The surface this antibody Fv covered was made of helices and the loops that follow them, with nonpolar side chains lying among polar and charged ones. It belongs to a bacterial HEAT repeat domain-containing protein, and the sequence used may be just one domain of it. Every structure described here, and every gain, loss or tie, was computed rather than measured.

The target sequence: MKQSKQPEGLISVLLDSTAEFGDRHDAAMDLAAYDEPAAEQALLRIALDMSSDGELADEAGHSLWETWRRKGRHDADLVARMHPEARKFFEKPSLS

The starting Fv: VH: EVQLVESGGGLVKPGGSLKLSCAASGFTFSDLHMSWVRQTPEKRLEWVAMIRHDGSKKYYPDSVKGRFTISRDNAKNTLYLQMSSLRSEDTAMYYCAREKFSGTLGYWGQGTLVTVSS VL: DIQMTQSPASQSASLGESVTITCLASQTIVLFVAWYQQKPGKSPQLLIYATSLLVDGVPSRFSGSGSGTKFSFKISSLQAEDFVSYYCQQSLLNPLTFGGGTKLEIK

Co-folded model of the target and the binder:
């Protein structure tokens, strides 16, 4: 059986619709520390889903923004498709 | 034992209406988003509606928007699909489905057949 | 809408062989593909999410990979029960869309 390793464990929690909201929110926050493509993908899935809870989309968007800054990544098409709560981080000057 | 049991399918003429139901058990229904997915006679799978766990948001593809309405009664653990202005291309097996992971459907009912024919 | 073009539509193979099924997305998606198995007369069953992550209980002979627009699903060491139908699904943008399916048949 495949063991949960980070960031796979955090990704699994974030994407699991049955996980406690607080755990999902914390996973979205913690995934900002990982450079693996799968971590970015998980954050993008939440950020690009218009049905996401606004608070979760906000955290995923913030973590994604941190990840893209660190990697030098830019993608205007993806930003245009984001949930409003996630998109706001990409439409304004840096918050720090 | 997650169980999803669809009902309400049948034969209907073009332009007609039909309401599908899905009885859910084995999980806390009010905690989870629900979807309807149909499978056409050509075996194509098409997502046709999603509703948030609390009923606050509903989403449809353009092919059914304005004609189909998803709803839920969390007190009765029941999901609904109201279909109107039915067309021959709406002929399909309609599945009630529950997310397991975001954007993916981990649990499906057995389906209920809707046939739109003159 | 993102169109998923799945190939082949059907594939023959023998027990113990390996097969690969491909899905092409009509535009770049960020590595979010799911794979479903459907046995005759049954509803689809989720096998893989997020391109490569196996649902708990799915045998390790199933795997997924890909990025950008091209995604692959592989079954190693085919078992008798694997000769059924498979569908990809992009799970990135609504509306969620499926590939046309692949029927796997025993030689």
């Amino acid at each position: 059986m495949k063991q949960s390793k980070q960031p796979e464990g955090l990704i699994s929690v974030l994407l699991d619709s049955t996980a406690e909201f607080g755990d999902r929110h914390d996973a979205a926050m913690d995934l900002a520390a990982y450079d693996e493509p799968a971590a970015e993908q998980a954050l993008l899935r939440i950020a690009l889903d218009m049905s996401s809870d606004g608070e979760l989309a906000d955290e995923a968007g913030h973590s994604l923004w941190e990840t893209w800054r660190r990697k030098g990544r830019h993608d205007a098409d993806l930003v245009a498709r984001m949930h409003p709560e996630a998109r706001k981080f990409f439409e304004k000057p840096s918050l720090s | 034992e997650v169980q999803l049991v669809e009902s309400g399918g049948g034969l209907v003429k073009p332009g007609g209406s039909l309401k599908l139901s899905c009885a859910a058990s084995g999980f806390t229904f009010s905690d989870l988003h629900m979807s309807w997915v149909r499978q056409t006679p050509e075996k194509r799978l098409e997502w046709v509606a999603m509703i948030r766990h609390d009923g606050s948001k509903k989403y449809y593809p353009d092919s059914v928007k304005g004609r189909f309405t998803i709803s839920r009664d969390n007190a009765k653990n029941t999901l609904y699909l109201q279909m109107s202005s039915l067309r021959s291309e709406d002929t399909a097996m309609y599945y009630c489905a529950r997310e397991k992971f975001s954007g993916t459907l981990g649990y499906w009912g057995q389906g209920t057949l809707v046939t739109v024919s003159s | 809408d993102i169109q998923m073009t799945q190939s082949p539509a059907s594939q023959s193979a023998s027990l113990g062989e390996s097969v690969t099924i491909t899905c092409l997305a009509s535009q770049t998606i960020v590595l979010f593909v799911a794979w479903y198995q459907q046995k005759p007369g049954k509803s689809p069953q989720l096998l893989i999410y997020a391109t490569s992550l196996l649902v708990d209980g799915v045998p390790s002979r199933f795997s997924g990979s890909g990025s950008g627009t091209k995604f692959s699903f592989k079954i190693s060491s085919l078992q008798a029960e694997d000769f059924v139908s498979y569908y990809c699904q992009q799970s990135l943008l609504n509306p969620l869309t499926f590939g046309g399916g692949t029927k796997l048949e025993i030689k």

Numbering runs sequentially along each chain. Binder residues carry the label VH or VL, and unlabelled residues are the target's. The starting design, which served as the first running best, had no reliably predicted placement on the target.

The first variant carried VL F32Y, in CDR-L1, and it ranked lower than the start. Tyrosine adds a hydroxyl to the phenylalanine ring, but neither design docked convincingly, so no contact could explain the drop. The edit was set aside.

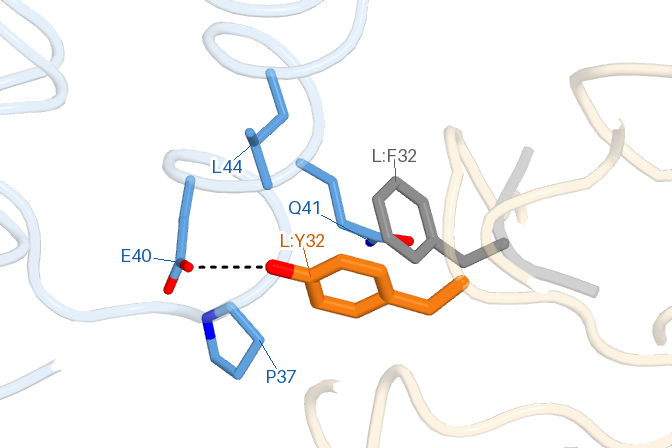
VL F32Y beside target P37, E40, Q41 and L44, with the old side chain in gray, the new one in orange and target residues in blue. The close-ups each come from a single predicted structure, whose polar contacts are dashed; the discussion ignores those that don't recur across predictions.

Next, VL L31M and VL F32H went in together, and the pair was predicted to bind worse. Methionine is more flexible than leucine, and histidine is smaller and more polar than phenylalanine. With the placement still uncertain, neither edit could be singled out, and the start remained the running best.

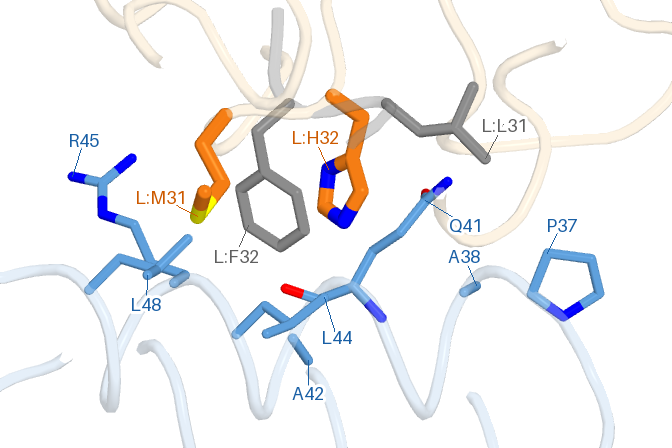
VL L31M and VL F32H near target residues including A38, Q41, L44 and R45.

In CDR-L2, VL T51V was expected to hurt. Valine keeps the branched shape of threonine while trading its hydroxyl for a methyl group. There were again no trustworthy contacts to interpret, and the threonine stayed.

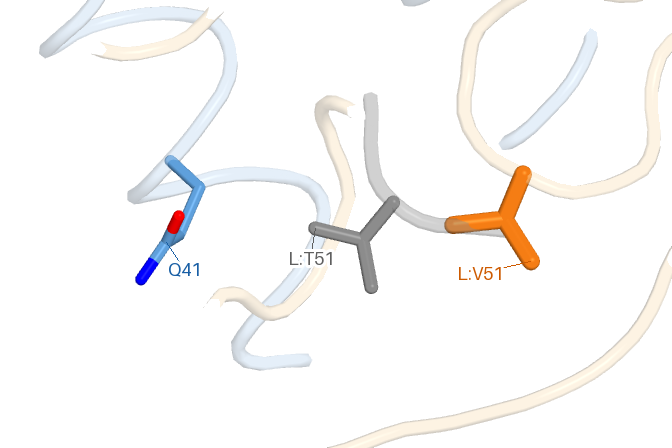
VL T51V with target Q41.

With VH K100Y in CDR-H3 and VL V30L in CDR-L1, the modelled interaction got weaker. One edit replaced a positive charge with an aromatic ring, and the other lengthened a nonpolar side chain. The Fv still had no settled position, which left the cause open, and both were dropped.

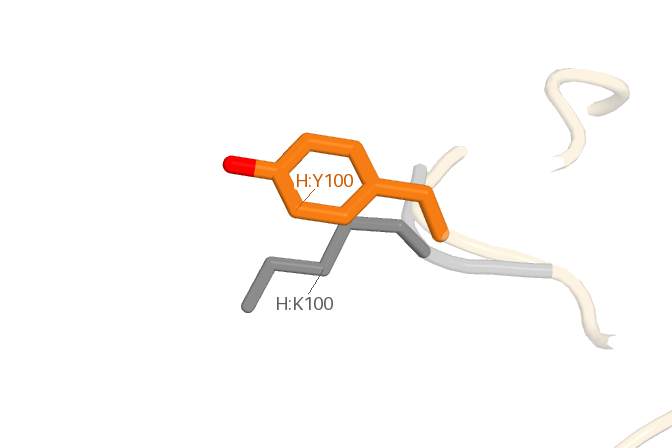
VH K100Y, with no target residue near enough to be drawn.

VH Y59R, in CDR-H2, ranked below the running best. It exchanged a ring for a long, positively charged side chain, but the docking was too uncertain to say why that mattered. The starting sequence was retained.

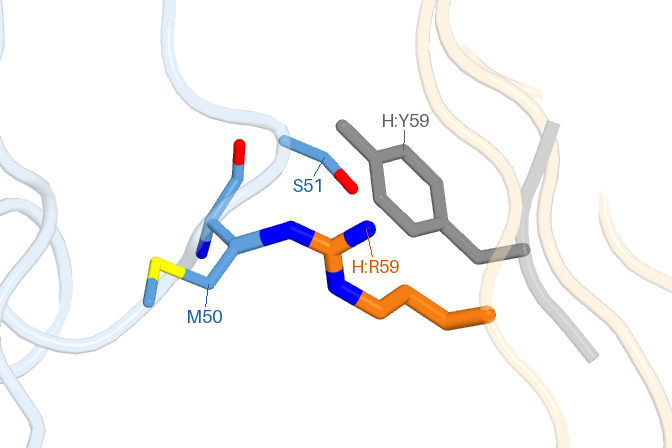
VH Y59R alongside target M50 and S51.

The following variant combined VL L31I in CDR-L1 with VL L53F in CDR-L2, and it was predicted to bind far better. For the first time, the Fv took up a well-defined position. VL I31 rested against Q41, while the ring of VL F53 lay against E8 and I11 on another helix.

A broad ring can cover both an isoleucine and the carbon stem of a glutamate, and branched isoleucine may fit snugly beside a glutamine. Either could have helped settle the complex, but since they arrived together, they share the credit. Both were carried into the new running best.

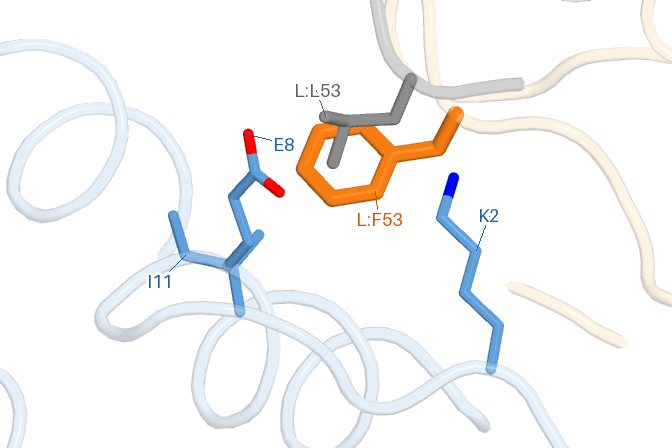
VL L53F with target K2, E8 and I11.

On that background, VL F32Y was paired with VL L93W in CDR-L3, and the modelled interaction became much weaker. VL F32 had been nestled among L15, Q41 and R45, whereas VL L93 only grazed R81. After the edits, the placement was no longer reliable. A hydroxyl may have been hard to accommodate among those side chains, or tryptophan may have been too bulky; this variant could not separate the two. Neither edit was kept.

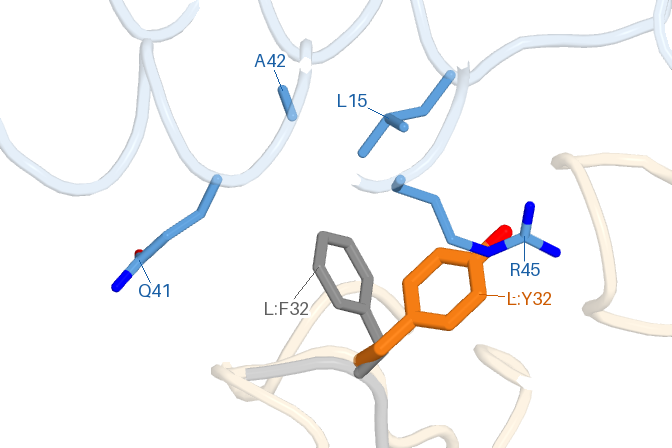
VL F32Y among target L15, Q41, A42 and R45.

VL V30Y, in CDR-L1, ranked far higher. The valine had touched only Q41, and the tyrosine kept that contact while reaching L44 as well. Around it, VL I31 gained a contact with A38 and a hydrogen bond from its backbone to Q41, and VL F53 extended to S12. The framework residue VL Y49 lost its contact with L15.

The likely reading is that a large ring covered more of the helix and helped seat the neighbouring residues. This variant became the running best.

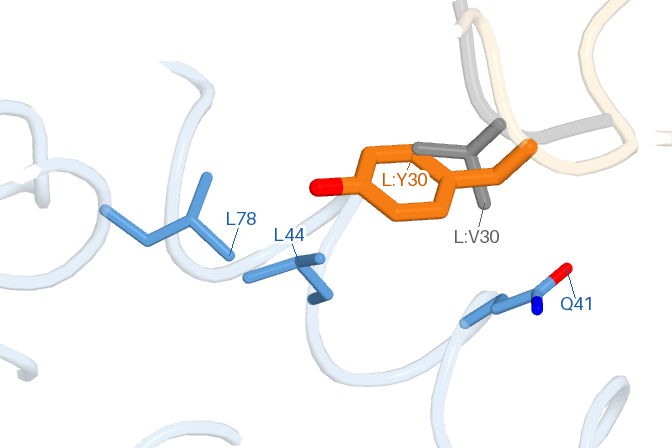
VL V30Y with target Q41, L44 and L78.

Then came VH K57I, in CDR-H2, which was expected to help. The lysine had made a hydrogen bond to the backbone of M50; the isoleucine gave that up and leaned against S51. An exposed hydrogen bond competes with water, and holding a long lysine still has a cost, so a compact nonpolar contact may have been the better trade. The edit joined the running best.

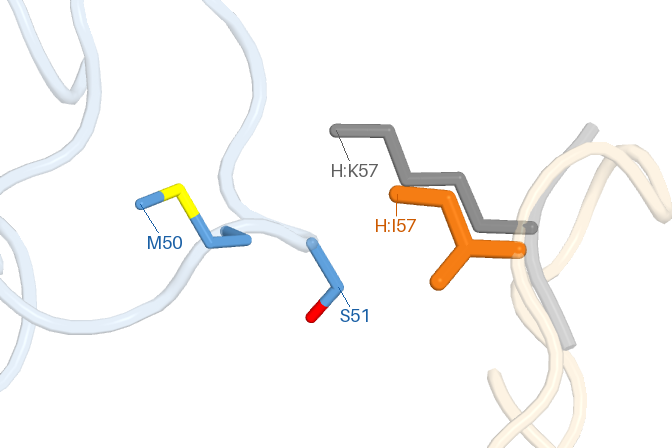
VH K57I next to target M50 and S51.

Together, VH K100S and VL F32D were predicted to bind far worse. VH K100 had formed a salt bridge with D16, a hydrogen bond to T18 and a backbone-to-backbone hydrogen bond with S17. Serine has neither the charge nor the reach of lysine, and aspartate removed the ring that sat against L15, Q41 and R45. The variant lost its defined position on the target. Either edit was a plausible cause, and both were discarded.

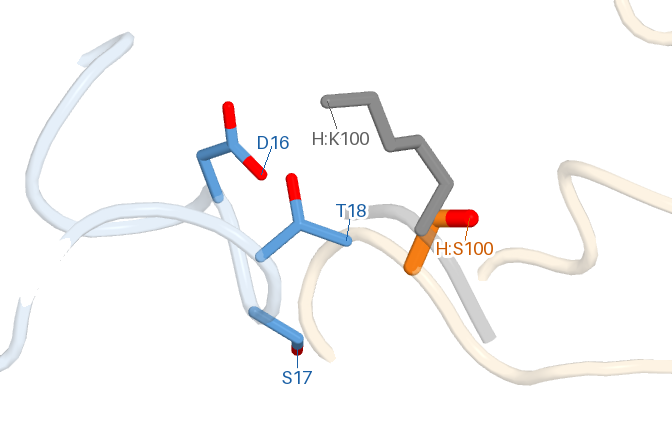
VH K100S with target D16, S17 and T18.

Made alone, VL F32D left the modelled interaction much weaker, again without a dependable placement. This edit was therefore sufficient for a large loss, and the separate effect of VH K100S remained unknown. An aspartate might have seemed a natural partner for R45, but the site apparently favored a nonpolar ring against L15 and the stems of Q41 and R45. That would also fit the lower ranks of the tyrosine and histidine variants, although those were harder to interpret. VL F32 stayed.

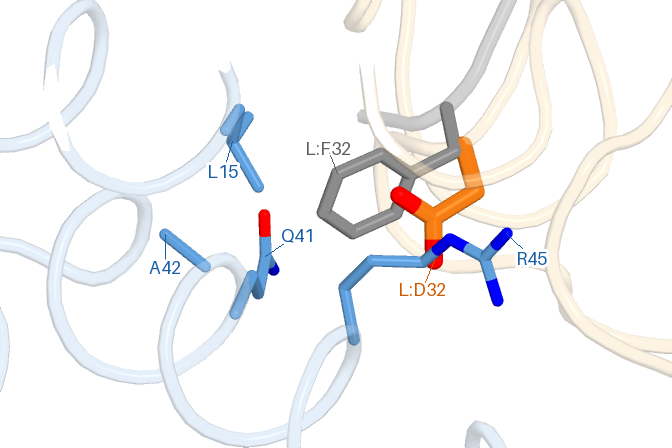
VL F32D among target L15, Q41, A42 and R45.

VH H33L, in CDR-H1, ranked about level with the running best. The histidine had both touched S51 and hydrogen-bonded to it, while the leucine only brushed it. Meanwhile, the backbone of VH K100 gained a hydrogen bond to S17. The changes may have offset each other, or the histidine's bond may have been worth little. The edit was not adopted.

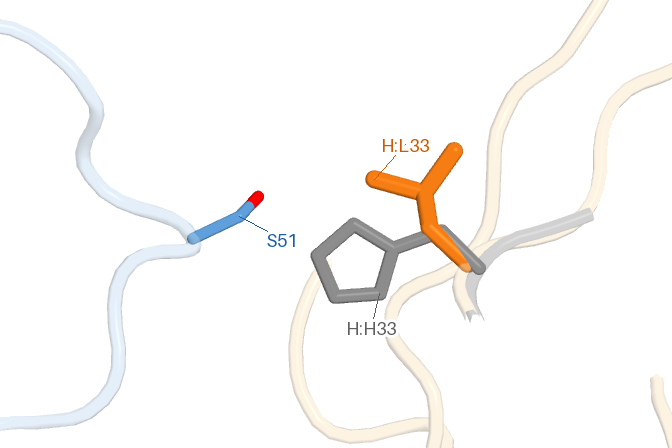
VH H33L beside target S51.

In CDR-H3, VH S102G was expected to hurt a great deal. The serine had hydrogen-bonded to the backbone of L15 through both its own backbone and its hydroxyl, and it also touched R45. With glycine, the Fv docked differently, and the backbone at this position bonded to that of L48 instead. Losing the hydroxyl and loosening the loop probably removed an anchor, so the serine was kept.

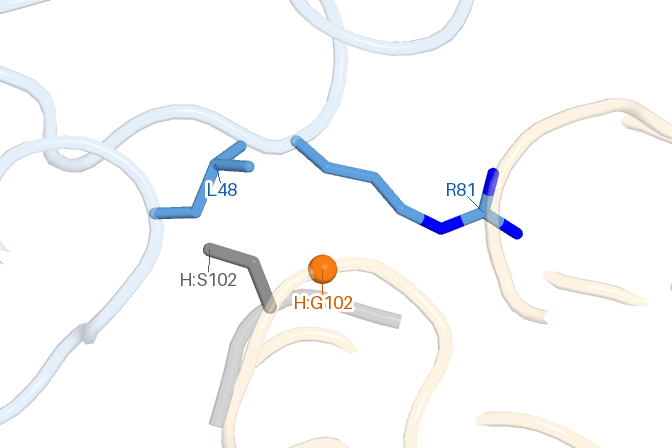
VH S102G with target L48 and R81.

One residue earlier, VH F101H left the predicted binding essentially unchanged. Histidine lay against L15 and D16 just as phenylalanine had, suggesting that a flat ring of either polarity could serve here. The running best stayed as it was.

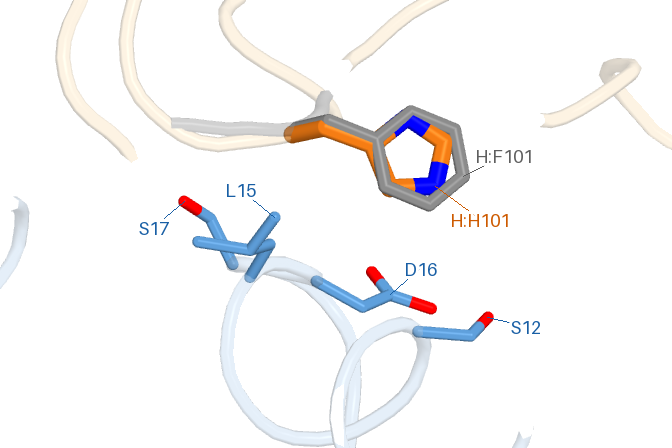
VH F101H near target S12, L15, D16 and S17.

VL S91K, in CDR-L3, ranked far lower. The backbone hydrogen bond to R45 survived, but the lysine brought a positive charge close to that arginine, and VH E99 ended up near the like-charged D49. VL F32 lost its contact with L15, VH S102 lost its side-chain bond to the L15 backbone, and VL Y49 lost its bond to S12.

New contacts of VL Y49 with L15 and of VL L93 with R81 evidently did not compensate. Repulsion and added bulk seem to have disturbed the surrounding interface, and the edit was rejected.

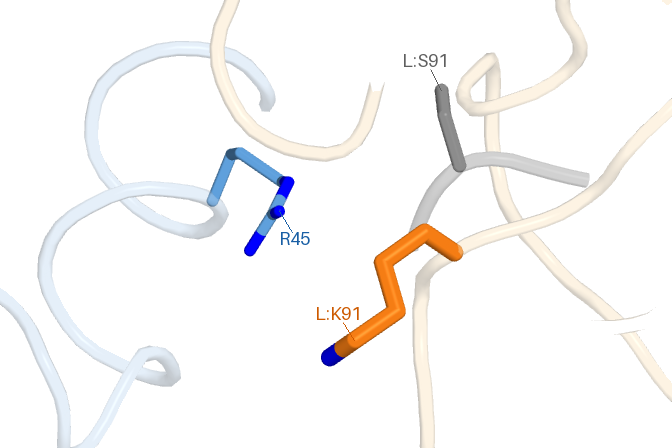
VL S91K with target R45.

The best design overall carried VL V30Y, VL L31I, VL L53F and VH K57I. It ranked far above the start and had a confidently modelled interface.

Its sequence: VH: EVQLVESGGGLVKPGGSLKLSCAASGFTFSDLHMSWVRQTPEKRLEWVAMIRHDGSIKYYPDSVKGRFTISRDNAKNTLYLQMSSLRSEDTAMYYCAREKFSGTLGYWGQGTLVTVSS VL: DIQMTQSPASQSASLGESVTITCLASQTIYIFVAWYQQKPGKSPQLLIYATSFLVDGVPSRFSGSGSGTKFSFKISSLQAEDFVSYYCQQSLLNPLTFGGGTKLEIK

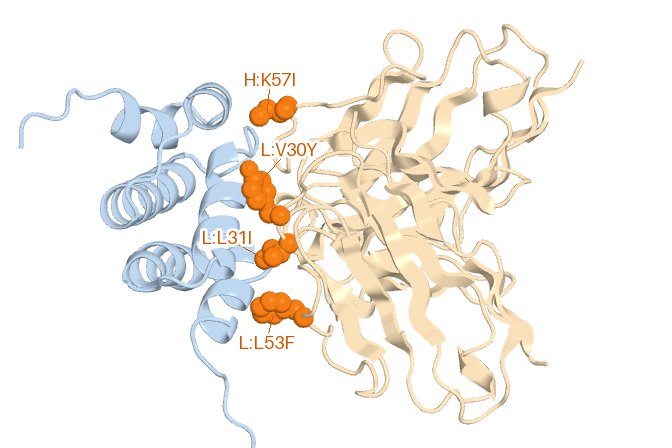
The whole final complex, with the target in pale blue, the binder in pale orange and side chains that differ from the start as orange spheres.

So what does this target want from a binder? Across its helices, the predictions favor aromatic and nonpolar side chains: VL Y30 over Q41 and L44, VL F32 among L15, Q41 and R45, and, tested only as a pair, VL I31 against A38 and Q41 with VL F53 against E8, I11 and S12.

At the loop following L15, they favor the small hydroxyl-bearing VH S102. The modelled interface also uses VH K100 opposite D16, although its value was never isolated. Near S51, compact nonpolar VH I57 was preferred to lysine, while VH positions 33 and 101 each tolerated a substitute.

The predictions argue against a charged or more polar replacement for VL F32, glycine at VH 102, and a long positive side chain at VL 91. In the final model, R45 was met by a ring against its side chain and by hydrogen bonds from the backbones of VL S91 and VL L92, with no like charge crowding it.